Scientist: The target is an addiction module antitoxin from the Microgenomates group, and the binder is a nanobody. Both chains are numbered sequentially as shown.
Target sequence: MKLNISRSAQKDLDRIENEVVLRISTKIYQLPQNPYPAGSQKLGGNKGYRIRISKYRVIYTIDKAGKLITITKVGHRKEVYR
Starting nanobody, the first reference: QVQLVESGGGLVQAGGSLRLSCVVSGSISSNDLMGWYRQAPGKQRELVAAILGSGTTDYVDSVKGRFTISKDNAKKTVYLQMNSLKPEDTADYFCNLDLYRRLVGGVWGQGTQVTVSS

This is the structural model for those sequences.
Amino acid sequence: MKLNISRSAQKDLDRIENEVVLRISTKIYQLPQNPYPAGSQKLGGNKGYRIRISKYRVIYTIDKAGKLITITKVGHRKEVYR
Amino acid sequence: QVQLVESGGGLVQAGGSLRLSCVVSGSISSNDLMGWYRQAPGKQRELVAAILGSGTTDYVDSVKGRFTISKDNAKKTVYLQMNSLKPEDTADYFCNLDLYRRLVGGVWGQGTQVTVSS
């Protein structure tokens, strides 16, 4: 599968510390090979999927027809659902 | 223009070691993310290890404790030390430079083949 980072998610990543971004990136780069890693959770209302990295959450969608995973939001667990 | 050249691949018996090198022509910033990826026949390319320009590293679970990513800024080279090699590590290994603002895309090398025999 291909990986895409939305403009909104890129803005999210730009304001996060480099060390945290490294850990988030390492998990994101594994999604094309394993779209449903252990601990992933489907979100209601067609909002996609969530994985957790420390205090941060990554929201992504999967387009199986286009073989595309899109990272839509990255943030602290208290803020990621806004 | 940035170019990446991998070397150090080869044939090795299970339990053996290899050190891969990725020479970078061009500038690398502290915010750039470099990584080693691998692709086995018939499989998608997968991340193996990553390093920030600042030196901080991370690894996928399947290689933790066996592989070490490092860099030498003076030589503009990123290394992957692979120890305790297993047949499932057999793949083409690629170096990637992912510019800070774009986690997708970036610059790829041509790859170097690693074959681990049982």
Every structure and binding effect we discuss is inferred by computation, not observed in an experiment.

Scientist: The first design carries T57→I, in CDR2. T57 only grazes the target's L22. Could this mutation weaken the interaction with the target?

Colleague: Yes, it is predicted to weaken it, so the reference stays. The model finds no reliable placement for I57, so there are no new contacts to read. Isoleucine is bulkier than threonine and lacks its hydroxyl, and either change may be unwelcome here.

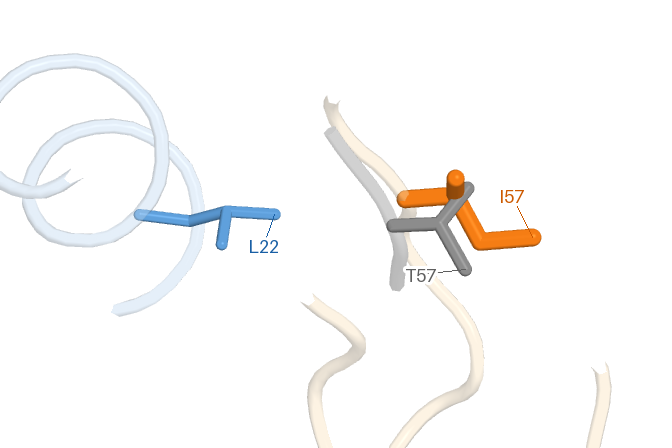
Close-up of T57→I with the target's L22; the old side chain is gray, the new one orange and the target blue. These views use one predicted model apiece and draw its polar contacts as dashes; a bond that most other predictions lack is treated as absent in the text.

Scientist: Next come L52→H in CDR2 and R101→N in CDR3. L52 rests against the target's N18 and L22, while R101 brushes Q10. True or false: this pair strengthens binding to the target.

Colleague: False; predicted binding gets much weaker, and the reference is kept. Neither new side chain is placed dependably. Histidine is more polar than leucine, a poorer match for L22, and asparagine gives up arginine's charge and length. The design can't say which change matters more.

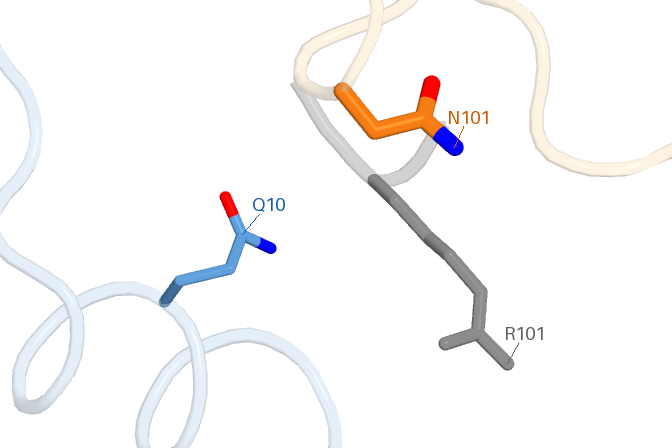
Close-up of R101→N laid onto the earlier design's pose, with the target's Q10.

Scientist: Now two CDR3 mutations, D98→E and R102→L. D98 lightly meets the target's Y29, and R102 lightly meets Q10. Give a verdict on the pair: tighter, looser, or same binding?

Colleague: About the same, by prediction, so the reference doesn't change. L102 now sits against Y29, and the binder's Y100 gains contact and a hydrogen bond with the target's D14. However, E98 holds nothing steadily, and the binder's L103 loses I5 and L13. The gains and losses plausibly cancel.

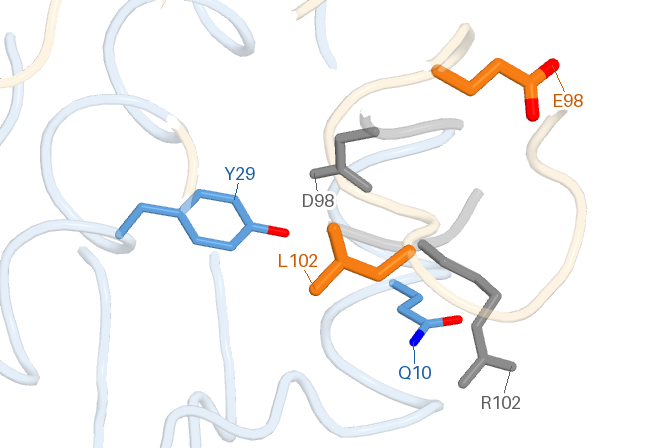
Close-up of D98→E and R102→L with the target's Q10 and Y29.

Scientist: L52→M is next, again with R101→N. As before, L52 lies against the target's N18 and L22, and R101 just reaches Q10. I'm curious whether this pair leaves the target bound more firmly than the reference does.

Colleague: No, less firmly, according to the prediction, and the reference stands. Neither residue gets a trustworthy position. Methionine is still oily, so lost greasiness at 52 is not an obvious explanation. R101→N is common to both losing pairs, which makes it a suspect, but it has not been tested alone.

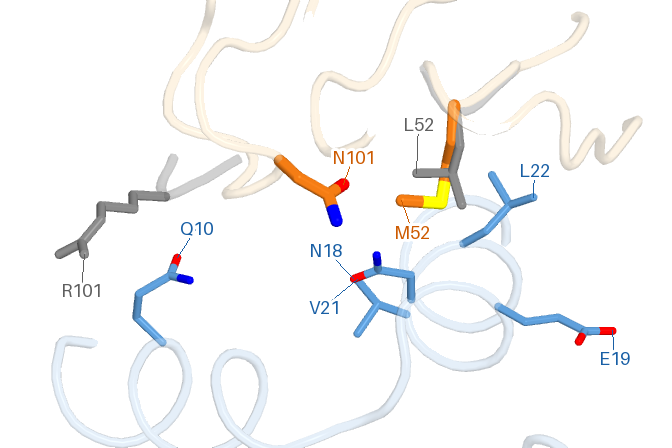
Close-up of L52→M and R101→N laid onto the earlier design's pose, with the target's Q10, N18, E19, V21 and L22.

Scientist: V104→L is a single CDR3 mutation. V104 lies against the target's L3 and I5. Could the larger side chain weaken the interaction?

Colleague: Unlikely; it is expected to stay similar, and the reference remains as it was. L104 keeps L3 and I5 and adds Y29, along with a hydrogen bond from its own backbone to Y29. One oily residue replaces another, which fits a small effect, though the contacts don't explain why the extra ones bring no gain.

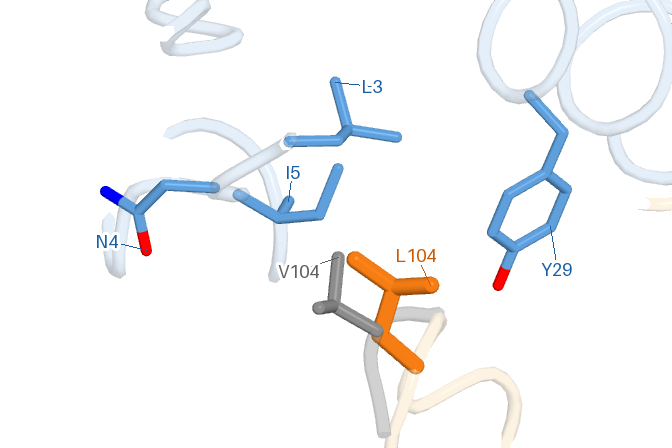
Close-up of V104→L with the target's L3, N4, I5 and Y29.

Scientist: D98→T, also in CDR3, removes a negative charge that has only slight contact with the target's Y29. True or false: it strengthens binding to the target.

Colleague: False; predicted binding is essentially unchanged, and so is the reference. T98 has no lasting contact, while V104 gains a backbone hydrogen bond to Y29. D98 has little hold on the target in this reference, so there is probably little to lose.

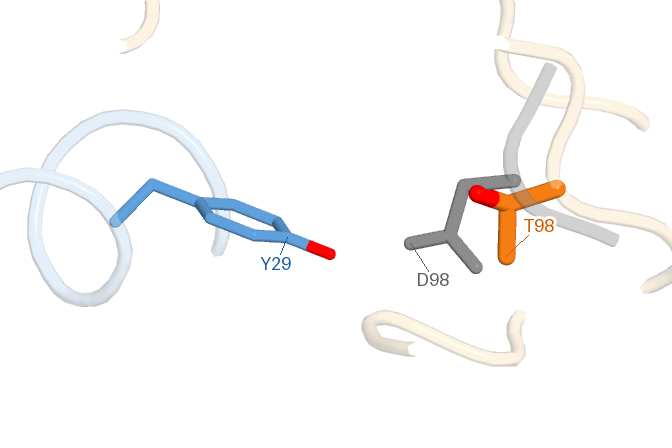
Close-up of D98→T with the target's Y29.

Scientist: The next design joins D58→Q in CDR2 to L103→I in CDR3. D58 contacts the target's L22 and T26 and hydrogen-bonds to T26. L103 nestles among I5, L13 and Y29, with a backbone hydrogen bond to Y29. What is the verdict: tighter, looser, or same?

Colleague: Much looser, by prediction, so the reference holds. The model can't settle either new residue. Glutamine stays polar but loses aspartate's charge, and isoleucine stays oily but has a different shape. Both old residues are well engaged, so the blame can't be divided here.

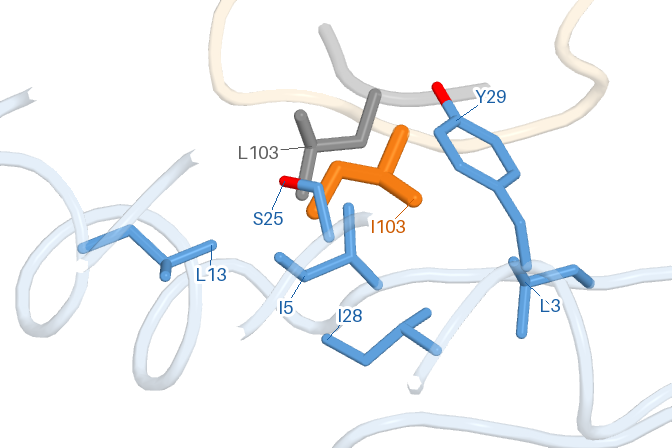
Close-up of L103→I with the target's L3, I5, L13, S25, I28 and Y29.

Scientist: D58→L then changes that CDR2 position alone, where D58 touches the target's L22 and T26 and hydrogen-bonds to T26. Does it leave the target bound more firmly than the reference does?

Colleague: No, far less firmly, the model predicts, and the reference is retained. L58 has no dependable placement. Leucine could suit L22, but its side chain can't hydrogen-bond to T26. With no second mutation to confuse matters, this loss points directly at D58.

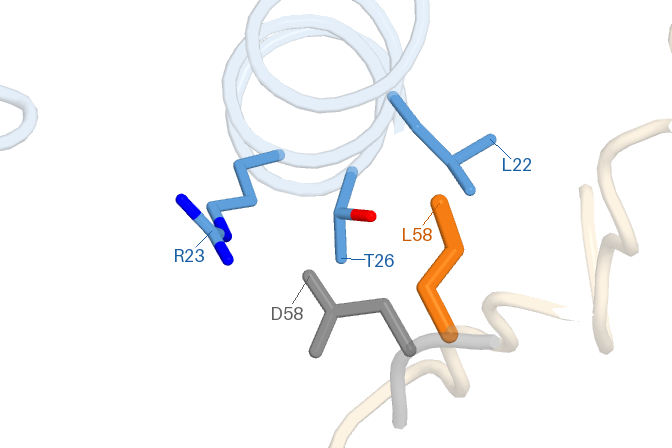
Close-up of D58→L with the target's L22, R23 and T26.

Scientist: L52→I in CDR2 is paired with V104→I in CDR3. L52 leans on the target's N18 and L22, and V104 on L3 and I5. Could the two weaken the interaction?

Colleague: Unlikely; the prediction is about the same binding, with no new reference. I52 keeps N18 and L22 and adds E19, whereas I104 has no steady contact. A gain in CDR2 may be offsetting a loss in CDR3.

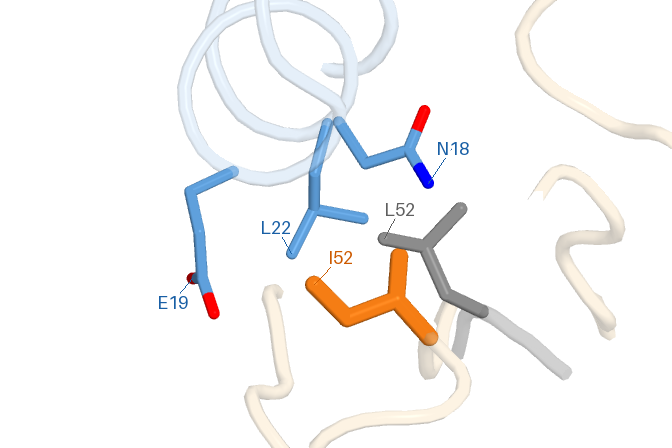
Close-up of L52→I with the target's N18, E19 and L22.

Scientist: L52→I returns, now with T56→S, also in CDR2. L52 contacts the target's N18 and L22; T56 contacts E19 and L22. True or false: together they strengthen binding.

Colleague: True, predicted binding improves, and this design becomes the reference. I52 again reaches N18, E19 and L22, while S56 hydrogen-bonds to E19. A small hydroxyl side chain suits an acidic neighbor, which may help, but the two mutations share the credit.

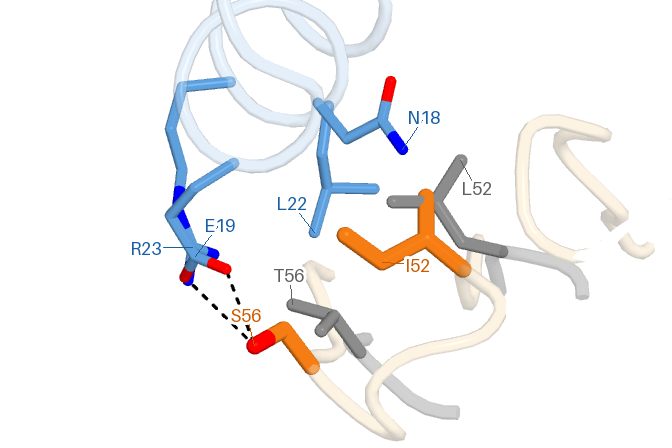
Close-up of L52→I and T56→S with the target's N18, E19, L22 and R23.

Scientist: On that new reference, D58→E in CDR2 comes with R102→H in CDR3. D58 now contacts the target's L22, R23 and T26, with a salt bridge to R23 and a hydrogen bond to T26. R102 skims I5 and Q10. Tighter, looser, or same?

Colleague: Much looser, as predicted, so the reference carries on. Neither replacement is modeled with confidence. Glutamate keeps the negative charge but is longer, so charge alone may not satisfy position 58. R102→H could also contribute.

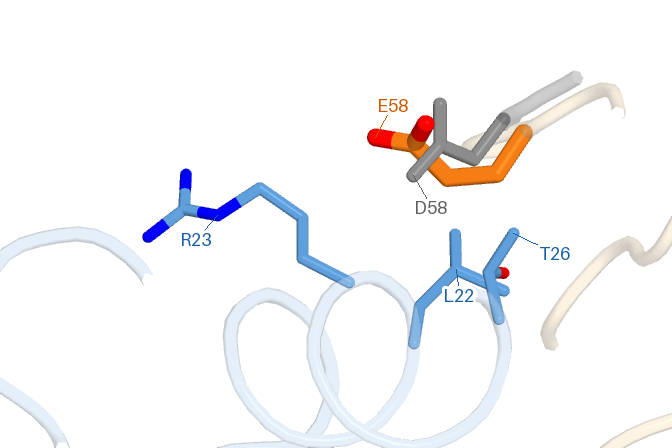
Close-up of D58→E with the target's L22, R23 and T26.

Scientist: L33→Y in CDR1 is combined with D58→L in CDR2. L33 makes slight contact with the target's L22 and S25; D58 has the same contacts, salt bridge and hydrogen bond as before. Is the target held more firmly than by the reference?

Colleague: No, far less firmly, by prediction, and the reference is untouched. Both new side chains lack a reliable position. Leucine can't form the salt bridge to R23 or the hydrogen bond to T26, and D58→L was already very costly alone. What L33→Y adds is unclear.

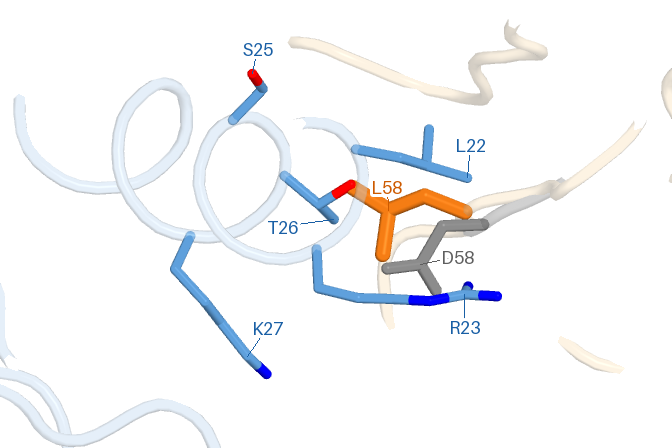
Close-up of D58→L laid onto the earlier design's pose, with the target's L22, R23, S25, T26 and K27.

Scientist: V104→I now stands alone in CDR3. In this reference V104 contacts the target's I5. Could the mutation weaken the interaction?

Colleague: Unlikely; it is predicted to stay similar, and the reference is kept. I104 meets L3, N4 and I5 and forms a backbone hydrogen bond to Y29, while L103 gains S25. The contacts look richer, yet they don't explain the flat result. Swapping one oily side chain for another seems to matter little here.

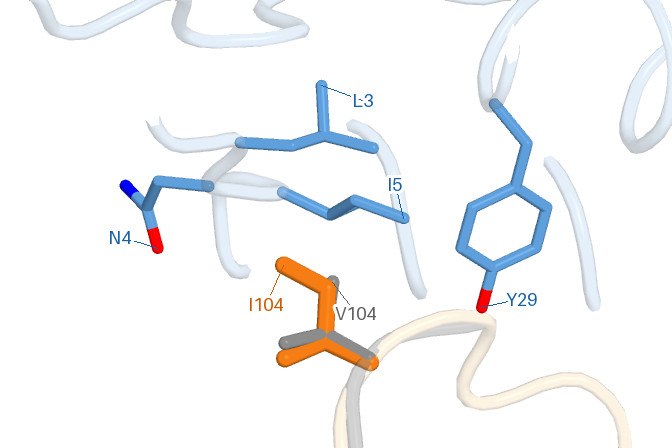
Close-up of V104→I with the target's L3, N4, I5 and Y29.

Scientist: S30→N in CDR1 goes with Y59→A in CDR2. S30 is at the edge of the target's N18, and Y59 at the edge of T26. True or false: the pair strengthens binding.

Colleague: False; predicted binding gets weaker, so the reference stays. Neither new residue makes steady contact, and the binder's Y37 loses its contact with Y29. Y59→A removes a large aromatic ring, which may cost some support, but the pair doesn't separate the two effects.

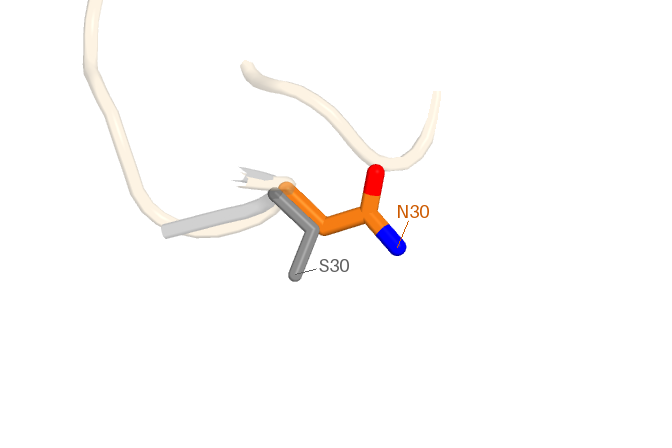
Close-up of S30→N, with the old binder laid onto the new pose and no target residue close enough to be drawn.

Scientist: D58→T in CDR2 is joined by L103→R in CDR3. D58 has its salt bridge to the target's R23 and hydrogen bond to T26, plus contact with L22. L103 sits against I5, L13 and Y29, with a backbone hydrogen bond to Y29. Your verdict?

Colleague: Much looser, the prediction says, and the reference survives. There is no trustworthy placement for either residue. Threonine lacks the charge to pair with R23, and arginine brings a charge to a largely oily site. Both could hurt, in unknown proportion.

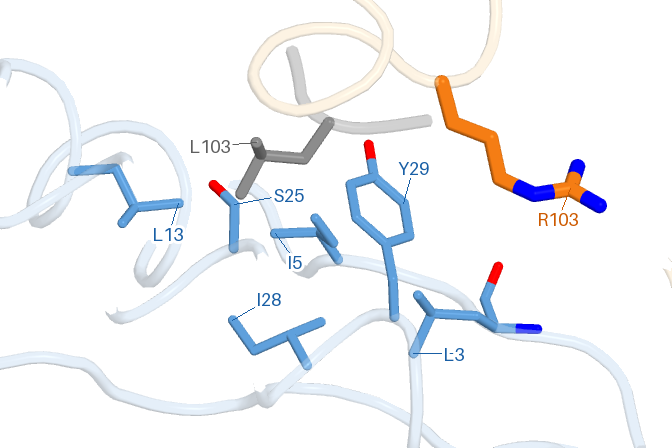
Close-up of L103→R laid onto the earlier design's pose, with the target's L3, I5, L13, S25, I28 and Y29.

Scientist: Y100→D is a lone CDR3 mutation, and Y100 has only marginal contact with the target's D14. Does it leave the target bound more firmly than the reference does?

Colleague: Yes, more firmly, by prediction, and it becomes the reference. D100 itself holds no target residue steadily, while L103 gains S25. That same gain came with V104→I and no improvement, so the contacts don't really explain this one. Losing the bulky ring may help indirectly.

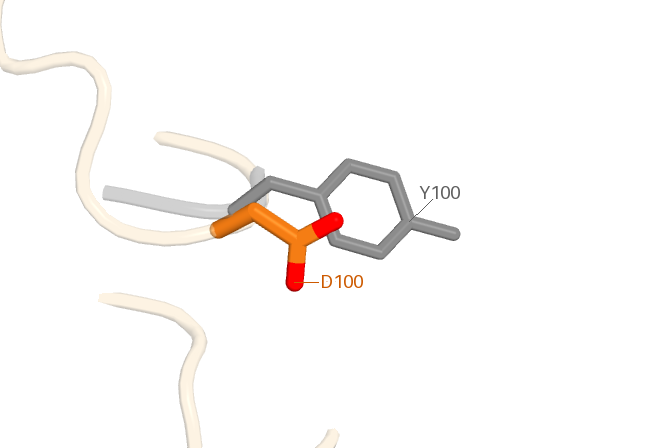
Close-up of Y100→D, with no target residue close enough to be drawn.

Scientist: From there, S56→W in CDR2 is paired with V104→S in CDR3. S56 hydrogen-bonds to the target's E19, and V104 contacts L3, N4 and I5. Could these weaken the interaction?

Colleague: Unlikely; together they are predicted to strengthen it, and the design becomes the reference. W56 lies against E19, while S104 only skims L3, I5 and Y29. Elsewhere, S54 hydrogen-bonds to N18, and R102 contacts Q10 and forms a salt bridge with D14, though L33 loses Y29. The new polar contacts may outweigh the lost oily ones, but neither mutation can claim the gain alone.

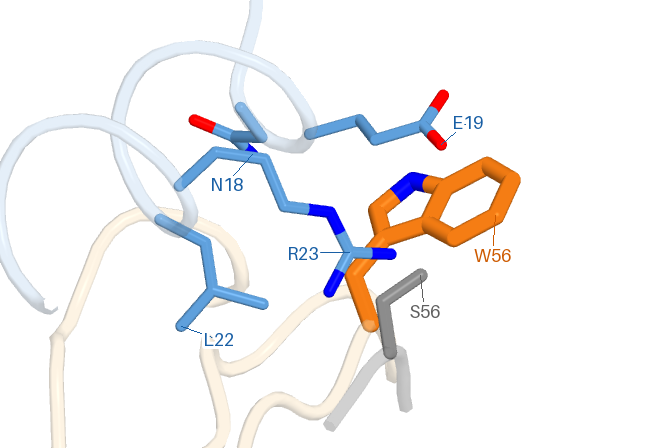
Close-up of S56→W with the target's N18, E19, L22 and R23.

Scientist: G53→S in CDR2 comes with R101→K in CDR3. G53 has no steady contact. R101's side chain now hydrogen-bonds to the target's N18 and to the backbone of L13, D14 and I16, and it contacts V21; its own backbone hydrogen-bonds to Q10. True or false: the pair strengthens binding.

Colleague: False; predicted binding gets much weaker, and the reference stands. K101 keeps only contact with N18 and V21, and S53 just brushes L22. L33 regains Y29 and A50 meets T26, but I52 loses N18, and L47 trades T26 and Y29 for Q30. Lysine keeps the positive charge but not arginine's hydrogen bonds, a likely cost, though G53→S may play a part.

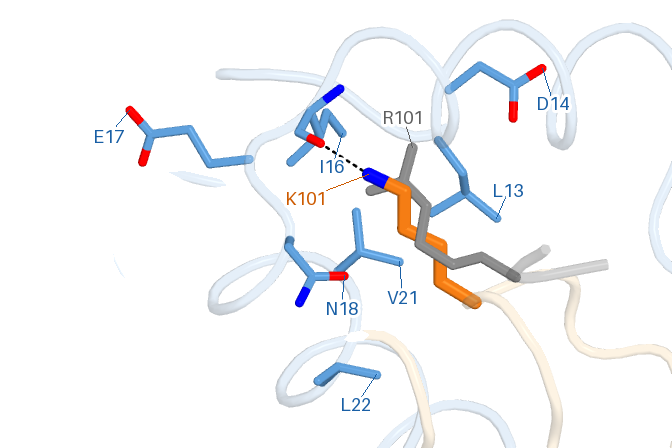
Close-up of R101→K with the target's L13, D14, I16, E17, N18, V21 and L22.

Scientist: Which design is best overall?

Colleague: The one with L52→I, T56→W, Y100→D and V104→S relative to the start. It is predicted to bind far better than the starting nanobody.
Best design: QVQLVESGGGLVQAGGSLRLSCVVSGSISSNDLMGWYRQAPGKQRELVAAIIGSGWTDYVDSVKGRFTISKDNAKKTVYLQMNSLKPEDTADYFCNLDLDRRLSGGVWGQGTQVTVSS

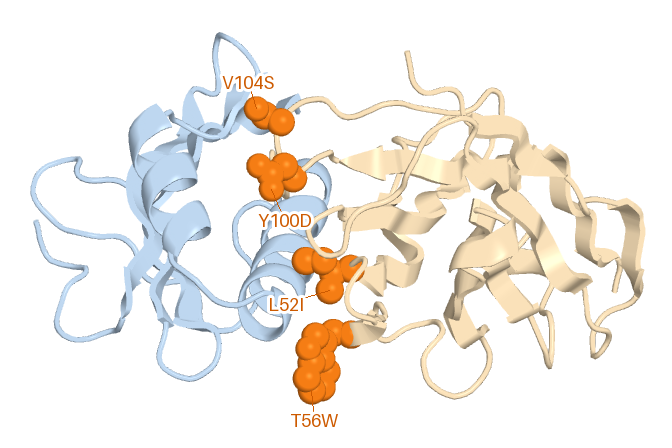
The whole final complex, with the target pale blue, the binder pale orange and the side chains that differ from the start as orange spheres.

Scientist: So what does this target want from a binder?

Colleague: Above all, the predictions favor aspartate at 58, in CDR2, facing the target's R23 and T26. Every design that replaces it fares far worse, including leucine on its own. Glutamate, glutamine and threonine fail too, each alongside another mutation.

Scientist: And in CDR3?

Colleague: Keep arginine at 101, where it can hydrogen-bond to N18 and the backbone of the nearby loop. Asparagine and lysine appear only in losing pairs, so that advice is strong but not isolated. Keep leucine at 103 against I5, L13, S25 and Y29; isoleucine and arginine there both accompany large losses, but always with a change at 58. Position 104 is forgiving: leucine and isoleucine change little, and serine belongs to an improved pair. Aspartate at 100 is favored over tyrosine, for reasons the contacts leave open.

Scientist: What about the rest of CDR2?

Colleague: Isoleucine suits 52, beside N18, while histidine and methionine appear only in losing pairs with R101→N. At 56, near E19, serine and then tryptophan each arrive in improved pairs, so either seems workable. Avoid isoleucine at 57, which is predicted to weaken binding by itself. In short, the predictions favor a well-placed negative charge for R23, an arginine for the N18 side, an oily residue for the I5, L13 and Y29 patch, and caution about disturbing any of the three.